Tracing substitutions in a minibinder against a Roseibium SRPBCC protein

The target is an SRPBCC domain-containing protein from Roseibium sp., and the sequence used may be just one domain of it. The binder is a helical miniprotein of 70 residues. All structures and effects described here come from a computational model, and none is measured.

Target sequence: MTLEKSVSIAVTSNAVFNALTSPQEIVKHFPFEAVTSDCREDGEITFQGAVNGVPFTDYGRITRFEPGKAFAYRYWSTNHGTERRPENELEVRYEIVAGQDQTHLKVVQDRISSPDYFDMMNTAWDHLLGALKQNLESRS

Starting design: SLRDILEVLRKFYERNKDKMSEEERAKAEQLLKDMDEVINDEEKFVEIAIKFAEVIGKIKMILKFLSLVL

A model of the two together, with the target as the first chain:
Amino acid sequence: MTLEKSVSIAVTSNAVFNALTSPQEIVKHFPFEAVTSDCREDGEITFQGAVNGVPFTDYGRITRFEPGKAFAYRYWSTNHGTERRPENELEVRYEIVAGQDQTHLKVVQDRISSPDYFDMMNTAWDHLLGALKQNLESRS
Amino acid sequence: SLRDILEVLRKFYERNKDKMSEEERAKAEQLLKDMDEVINDEEKFVEIAIKFAEVIGKIKMILKFLSLVL
Repeated sequence: MTLEKSVSIAVTSNAVFNALTSPQEIVKHFPFEAVTSDCREDGEITFQGAVNGVPFTDYGRITRFEPGKAFAYRYWSTNHGTERRPENELEVRYEIVAGQDQTHLKVVQDRISSPDYFDMMNTAWDHLLGALKQNLESRS
Repeated sequence: SLRDILEVLRKFYERNKDKMSEEERAKAEQLLKDMDEVINDEEKFVEIAIKFAEVIGKIKMILKFLSLVL
């Protein structure tokens, strides 16, 4: 299963790219406690957080890192209910297109095998992209 | 909103209820009702949602979802 969402944000494409890729930025826009990233294609990226004191970790490998244009990674989460194996990984792909007065951001989450996970992420991405838009536009 | 979150949890229950005992189904249905009754109290809503996740046996997935939307 593949999930796709889009949003238009009244900031530059570089601002959008940095919000998605910089560990210091990611923790401002997404509900993670810590992020580490090699910030390069084939590098590692790890997202950590907790809910009610129960920790989770997303382990990722960056597959695209194109400043202002594209960012993608394959990942596995302790919350997937699967073994950590390549066949159980999901994929997130961001594509960023600069316009005159706004930036168009598309997110694709791919390799979803669980209908329950799909329904949760279909709602979660609406919240995440809305918060990202609000946060970035409030700075400009 | 908490309403959008509750609707996802209802769908999750409906898809999984055939794998549950009658006792587990009754508990899950009551917890869904209890979440609706506290729809304006995020702290109580989250507390009940965690109990729901325990009953349905999907605690990690639901906790991750809550962390993304709250």

The starting design meets the target mainly through helices 1 and 4. On helix 1, the binder's V8, F12, R15 and N16 face a helical stretch of the target between P115 and T123. On helix 4, its M61, F65, L68 and V69 follow the same stretch as far as H127, with L68 also reaching the target's loop residue P31. The binder's L63 and S67 lie against V51 on a target strand. Each trial alters the baseline, meaning the best design so far, and is compared with it. Substitutions are always in the binder.

Trial 1. R15K changes a helix 1 arginine that rests against the target's P115 and forms salt bridges with D116 and D119. The design is predicted to bind far worse, and the baseline stays. Lysine keeps the bridge to D119 but loses the other partners, and new contacts elsewhere, such as binder K64 against target Y117, do not compensate. Charge alone seems insufficient: arginine's longer side chain and broad guanidinium group probably let it engage the aspartates while also lying against the proline.

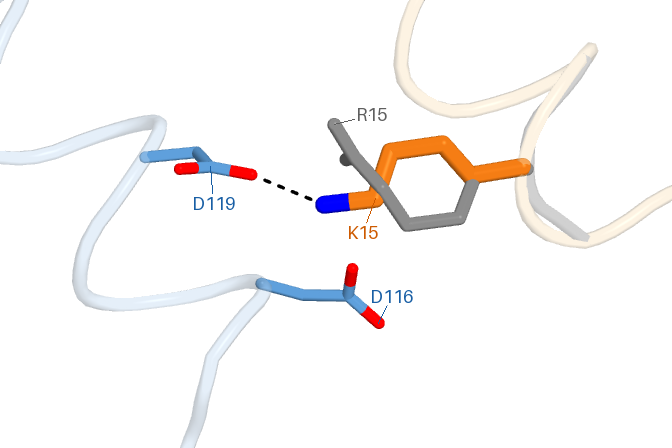
R15K near the target's D116 and D119, with the old binder laid onto the new pose, the old side chain in gray, the new one in orange and target residues in blue. Throughout, dashed lines are the polar contacts of just the one model drawn; the text follows the consensus of the predictions, so the two can differ.

Trial 2. K60G and F65Y both fall in helix 4, where K60 only grazes the target's T78 and N79, and F65 lies against its M120, T123 and A124. The pair comes out behind in the prediction and is dropped. G60 stays at the fringe near N79, while Y65 keeps M120 and A124 but loses T123. Glycine may loosen the helix, or the tyrosine hydroxyl may sit poorly on a largely nonpolar patch; the trial cannot separate the two.

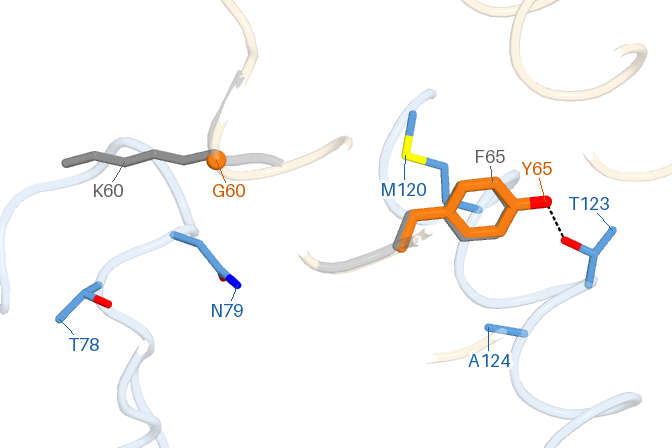
F65Y and K60G beside the target's T78, N79, M120, T123 and A124.

Trial 3. K11I, I50V and M61K are made together. K11 on helix 1 and I50 on helix 3 just brush the target's D119 and N52, respectively, while M61 on helix 4 contacts its D116, Y117 and M120. Predicted affinity falls sharply, so none is kept. I11 and V50 remain marginal, and K61 retains Y117 and M120 without D116. A charge placed beside those hydrophobic side chains could be costly, as could removing the lysine near D119, but the modest contact changes do not explain so large a drop.

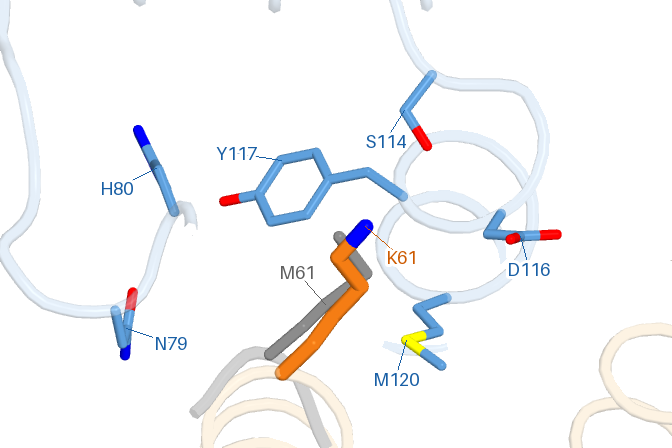
M61K among the target's N79, H80, S114, D116, Y117 and M120.

Trial 4. F12R replaces a helix 1 aromatic ring that sits against the target's D116 and M120. The change is computed to be unfavorable and is discarded. Arginine gains a salt bridge to D116 but gives up M120, and the binder's M61 loses touch with D116. Covering the methionine is probably worth more than another ion pair with an aspartate that the binder's R15 already engages.

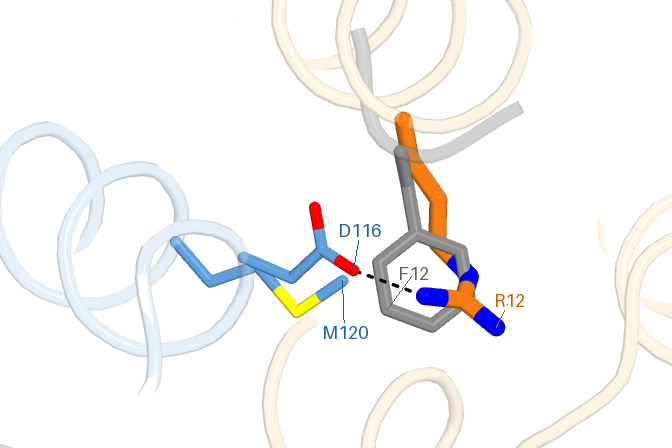
F12R next to the target's D116 and M120.

Trial 5. K60H alters the helix 4 lysine that skims the target's loop residues T78 and N79. Predicted binding is essentially unchanged, and the baseline is retained. Histidine settles more closely against N79, to no evident benefit. This suggests a peripheral position where neither the lysine's charge nor the added contact matters much.

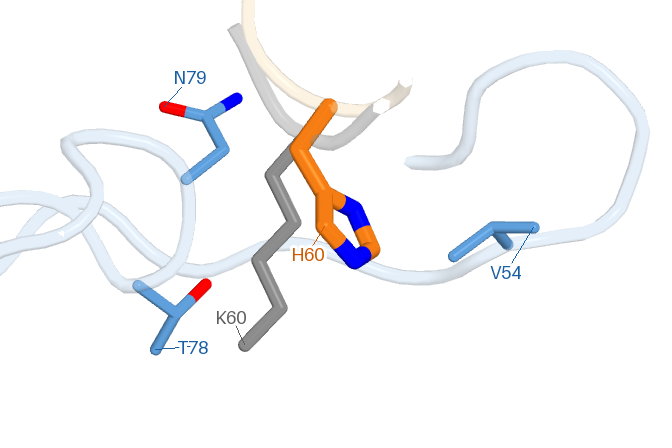
K60H with the target's V54, T78 and N79.

Trial 6. I62W and V69H are combined on helix 4. I62 has only a glancing contact with the target's M120, and V69 rests on its A124 and H127. This design is less likely to bind, by the model, and is set aside. W62 now leans on M120, and H69 contacts T123 and A124, hydrogen bonding to the threonine but leaving H127. Meanwhile the binder's F65 loses T123 and A124, and its M61 loses D116. The larger side chains may win their contacts by displacing neighbors that were already well seated.

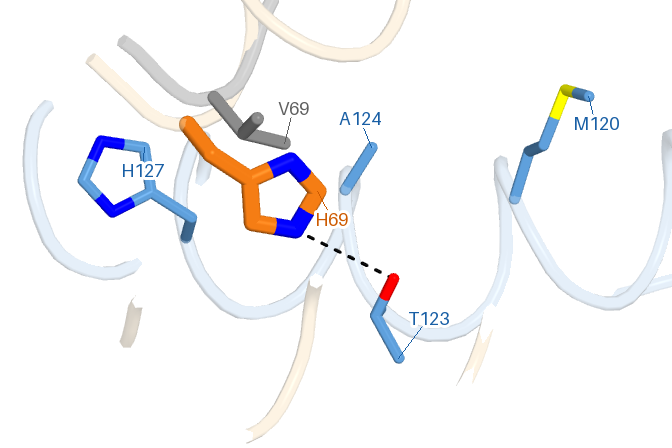
V69H alongside the target's M120, T123, A124 and H127.

Trial 7. R15M puts an uncharged side chain in place of the arginine that touches the target's P115 and pairs with D116 and D119. The design comes out far behind in the prediction, leaving the baseline as it is. Methionine lies against P115 and D116 but cannot form salt bridges. Read with trial 1, this suggests that the site needs both close packing and charge pairing, and that methionine and lysine each supply only part.

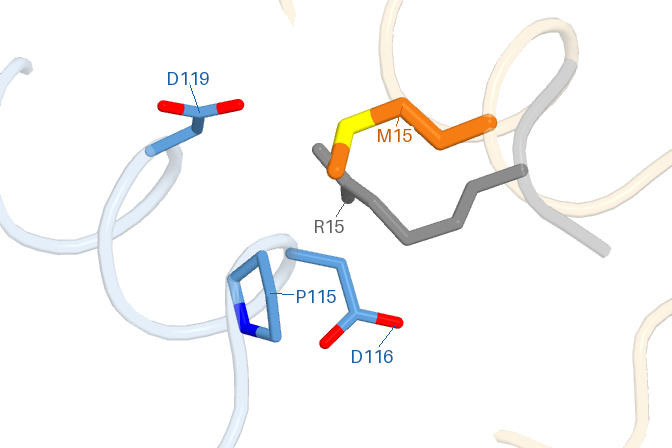
R15M facing the target's P115, D116 and D119.

Trial 8. L63F and V69R change helix 4 residues on different sides of the site: L63 meets the target's V51, and V69 meets its A124 and H127. The combination is computed to be strongly unfavorable and is not kept. F63 still contacts V51, but R69 loses A124 and only grazes H127. The binder's F65 also slips off A124, and its L68 off the target's M121. A long, charged residue may unseat this end of the helix, although the phenylalanine could share the blame.

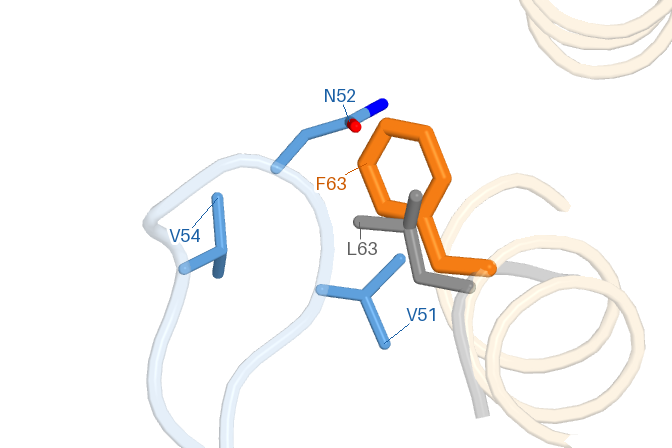
L63F near the target's V51, N52 and V54.

Trial 9. D4P, N16H and S67Q span both contacting helices. On helix 1, D4 lightly touches the target's T123 and N16 hydrogen bonds to its D116; on helix 4, S67 sits against its V51. Predicted affinity rises, and this design becomes the baseline. P4 remains marginal, in a first helical turn where proline is often tolerated. H16 keeps the hydrogen bond and adds packing against D116. Q67 contacts the target's P31 and V51 and hydrogen bonds to the backbone of P31 and A50, while the binder's K64 gains V51. Glutamine's reach to backbone groups is a plausible source of the gain, but no substitution is tested alone.

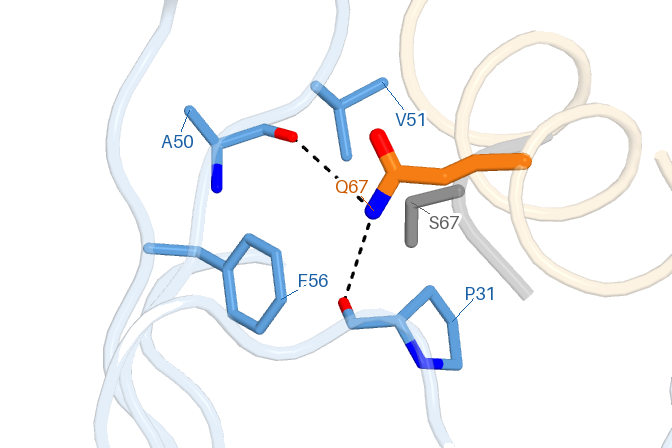
S67Q with the target's P31, A50, V51 and F56.

Trial 10. K64Y, Q67W and V69R all lie on helix 4. In the baseline, K64 touches the target's V51, Q67 contacts P31 and V51 and bonds to the backbone of P31 and A50, and V69 rests on T123, A124 and H127. The variant is predicted to bind worse and is dropped. Y64 spreads over V51, F56 and M120. W67 covers P31, F32, V51 and F56, keeping the bond to A50 but not the one to P31. R69 hydrogen bonds to H127 but abandons T123 and A124. The extra aromatic contact may fail to repay the lost hydrogen bond and the lost fit at the helix end.

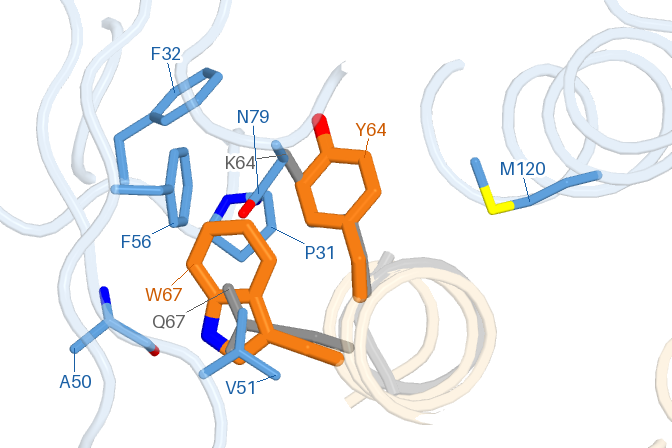
Q67W and K64Y among the target's P31, F32, A50, V51, F56, N79 and M120.

Trial 11. R15K, L63M and V69I each keep the chemical class of the old residue. R15 engages the target's P115, D116 and D119, L63 now lies against its N52, and V69 against its T123, A124 and H127. By the model, the result is much less likely to bind, so the baseline holds. K15 bridges to D116 and D119 this time, but again misses P115. M63 shifts to V51 and V54, and I69 loses T123 while gaining a backbone hydrogen bond to H127. On helix 1, V8 and H16 also lose packing against the target's D119 and D116, respectively. Lysine is the leading suspect, given trial 1, which suggests that salt bridges alone do not reproduce arginine's fit.

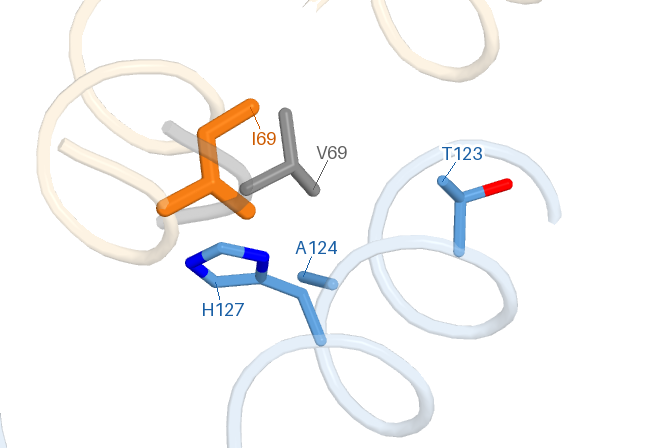
V69I beside the target's T123, A124 and H127.

Trial 12. M61Q and K64R change helix 4 residues that contact the target's M120 and V51, respectively. The pair comes out ahead in the prediction and is carried forward as the baseline. Q61 still touches M120. R64 keeps V51, adds the target's F56 and hydrogen bonds to the backbone of its P31. The binder's L63 gains V51 as Q67 releases it. Arginine can lie along nonpolar surface while donating a hydrogen bond at its tip, which could explain the gain, though glutamine may contribute too.

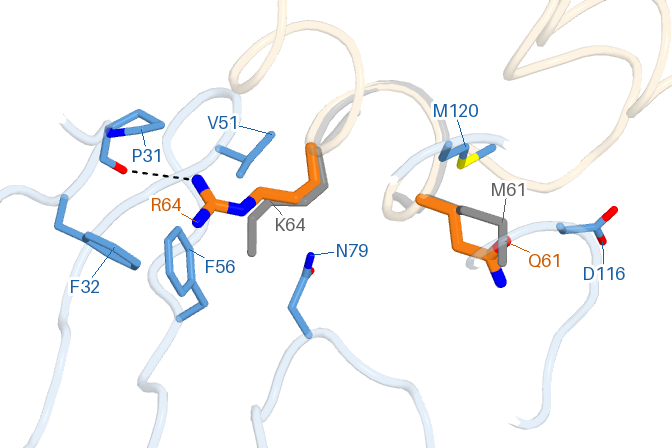
K64R and M61Q with the target's P31, F32, V51, F56, N79, D116 and M120.

Trial 13. R15H and L68V involve the helix 1 arginine at the target's P115, D116 and D119, and the helix 4 leucine nestled among its P31, M121, A124 and L128. Predicted affinity falls steeply, and neither is adopted. H15 touches P115 and D116 without salt bridges, while the shorter V68 reaches only A124 and L128. The binder's R64 trades its bond to P31 for a salt bridge with the target's D58 and a hydrogen bond to its S77. Lost charge pairing and an underfilled hydrophobic pocket are both plausible causes.

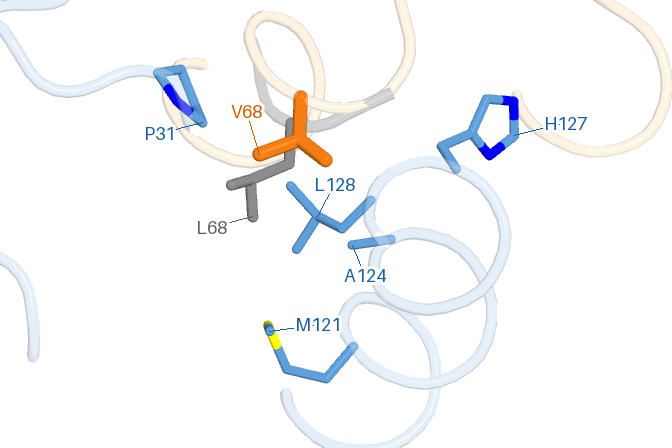
L68V amid the target's P31, M121, A124, H127 and L128.

Trial 14. K58A shortens a lysine in a binder loop that has no stable contact with the target. The substitution is computed to be favorable, and it joins the baseline. Alanine makes no stable contact either, so the contacts do not explain the gain. An indirect effect on the loop leading into helix 4 is possible.

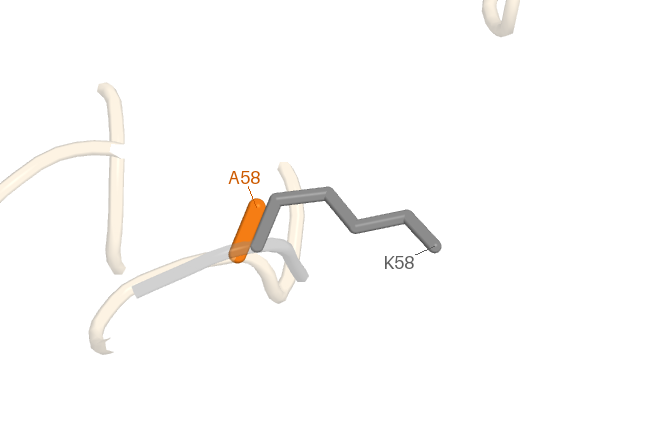
K58A, with no target residue near enough to be drawn.

Trial 15. I62L and L68H are paired on helix 4. I62 skims the target's M120, and L68 fills the space between its P31, M121, A124 and L128. The design is predicted to bind much worse and is discarded. L62 is as marginal as isoleucine, whereas H68 loses P31 and M121, just as valine did. The binder's R64 again leaves P31 for the target's D58 and S77. The repeated pattern suggests that leucine's shape and nonpolar character help seat this part of the helix, although neither trial changes it alone.

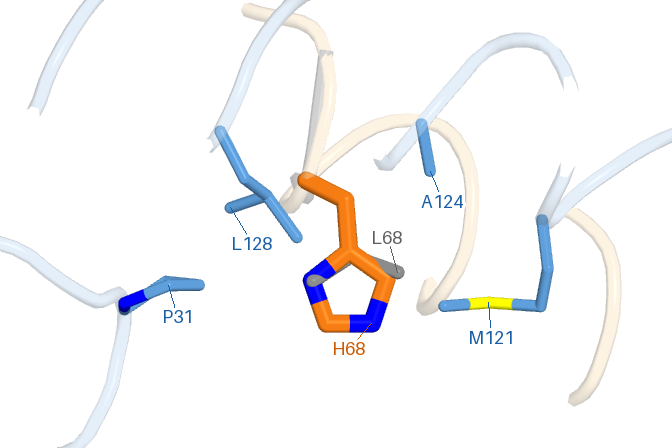
L68H with the target's P31, M121, A124 and L128.

Trial 16. L63M, R64K and F65V alter consecutive helix 4 residues. L63 touches the target's V51 and N52, R64 lies on V51 and F56 and bonds to the P31 backbone, and F65 covers M120 and T123. The set is computed to be highly unfavorable, and the baseline stands. M63 keeps only V51, and V65 only M120. K64 turns toward the target's N79 and Y117 and forms a salt bridge with its D58. The binder's Q67 moves from P31 to V51, and its V69 loses T123. A weaker hold on both the target's loop and its helix probably outweighs the new ion pair.

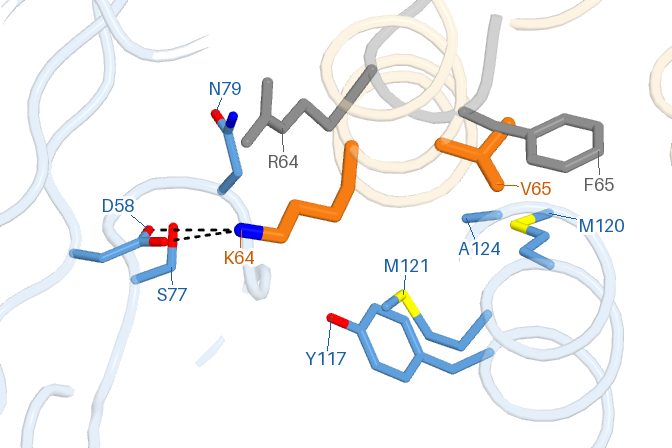
R64K and F65V among the target's D58, S77, N79, Y117, M120, M121 and A124.

Trial 17. K11R and L63Q change a helix 1 lysine that brushes the target's D119 and a helix 4 leucine that rests on its V51 and N52. The prediction is about level with the baseline, which stays. R11 gains packing and a salt bridge with D119, while Q63 keeps only faint contact with V51 and N52. A gain and a loss may cancel, or both positions may matter little.

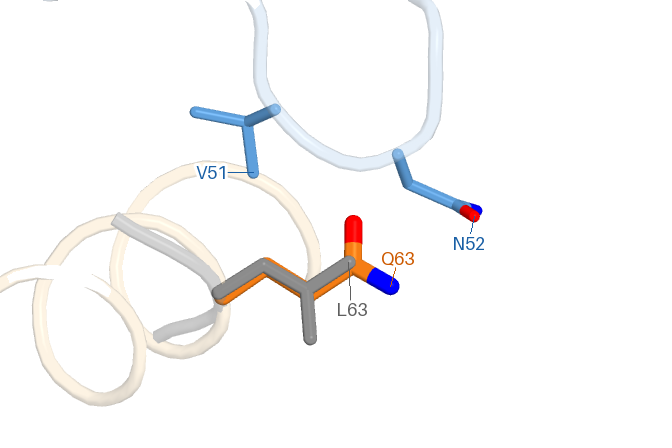
L63Q near the target's V51 and N52.

The best design overall is the one from trial 14, carrying D4P, N16H, K58A, M61Q, K64R and S67Q. It is predicted to bind far better than the starting design, and the model is confident in its interface.

Final design: SLRPILEVLRKFYERHKDKMSEEERAKAEQLLKDMDEVINDEEKFVEIAIKFAEVIGAIKQILRFLQLVL

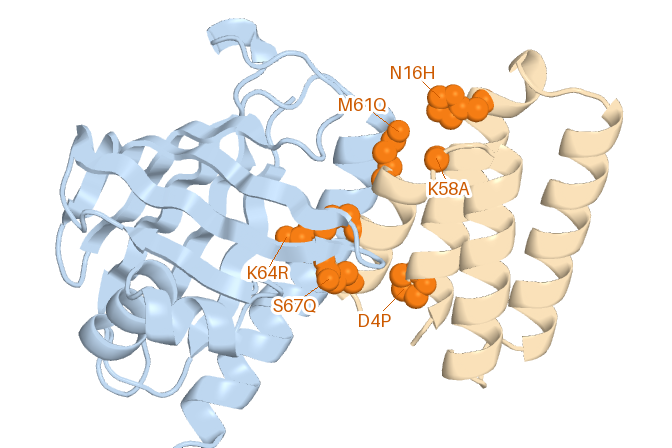
The whole final complex, with the target in pale blue, the binder in pale orange and the side chains that differ from the start as orange spheres.

Against this target, the predictions favor a binder that covers the nonpolar face around the target's M120 and A124 and places polar anchors at its edges. On helix 1, the clearest preference is for arginine at position 15, against the target's P115, D116 and D119; every design with lysine, methionine or histidine there falls far behind in the prediction. Position 12 favors phenylalanine over arginine for covering M120, flanked by a small nonpolar V8 and by H16 as a hydrogen bond partner for the target's D116.

On helix 4, the predictions favor F65 over the target's M120 and T123, L68 in the pocket by its P31, M121 and L128, and a compact V69 at its A124 and H127. They also favor long hydrogen bond donors, R64 and Q67, that reach the target's backbone at P31 and A50. These helix 4 preferences rest on combined substitutions and are less certain. Alanine is preferred to lysine at binder position 58 for unclear reasons, while positions 11, 60 and 63 appear to allow some variation. The model argues against shrinking the hydrophobic anchors, putting large polar residues at position 69, and adding bulk or salt bridges at the expense of existing packing.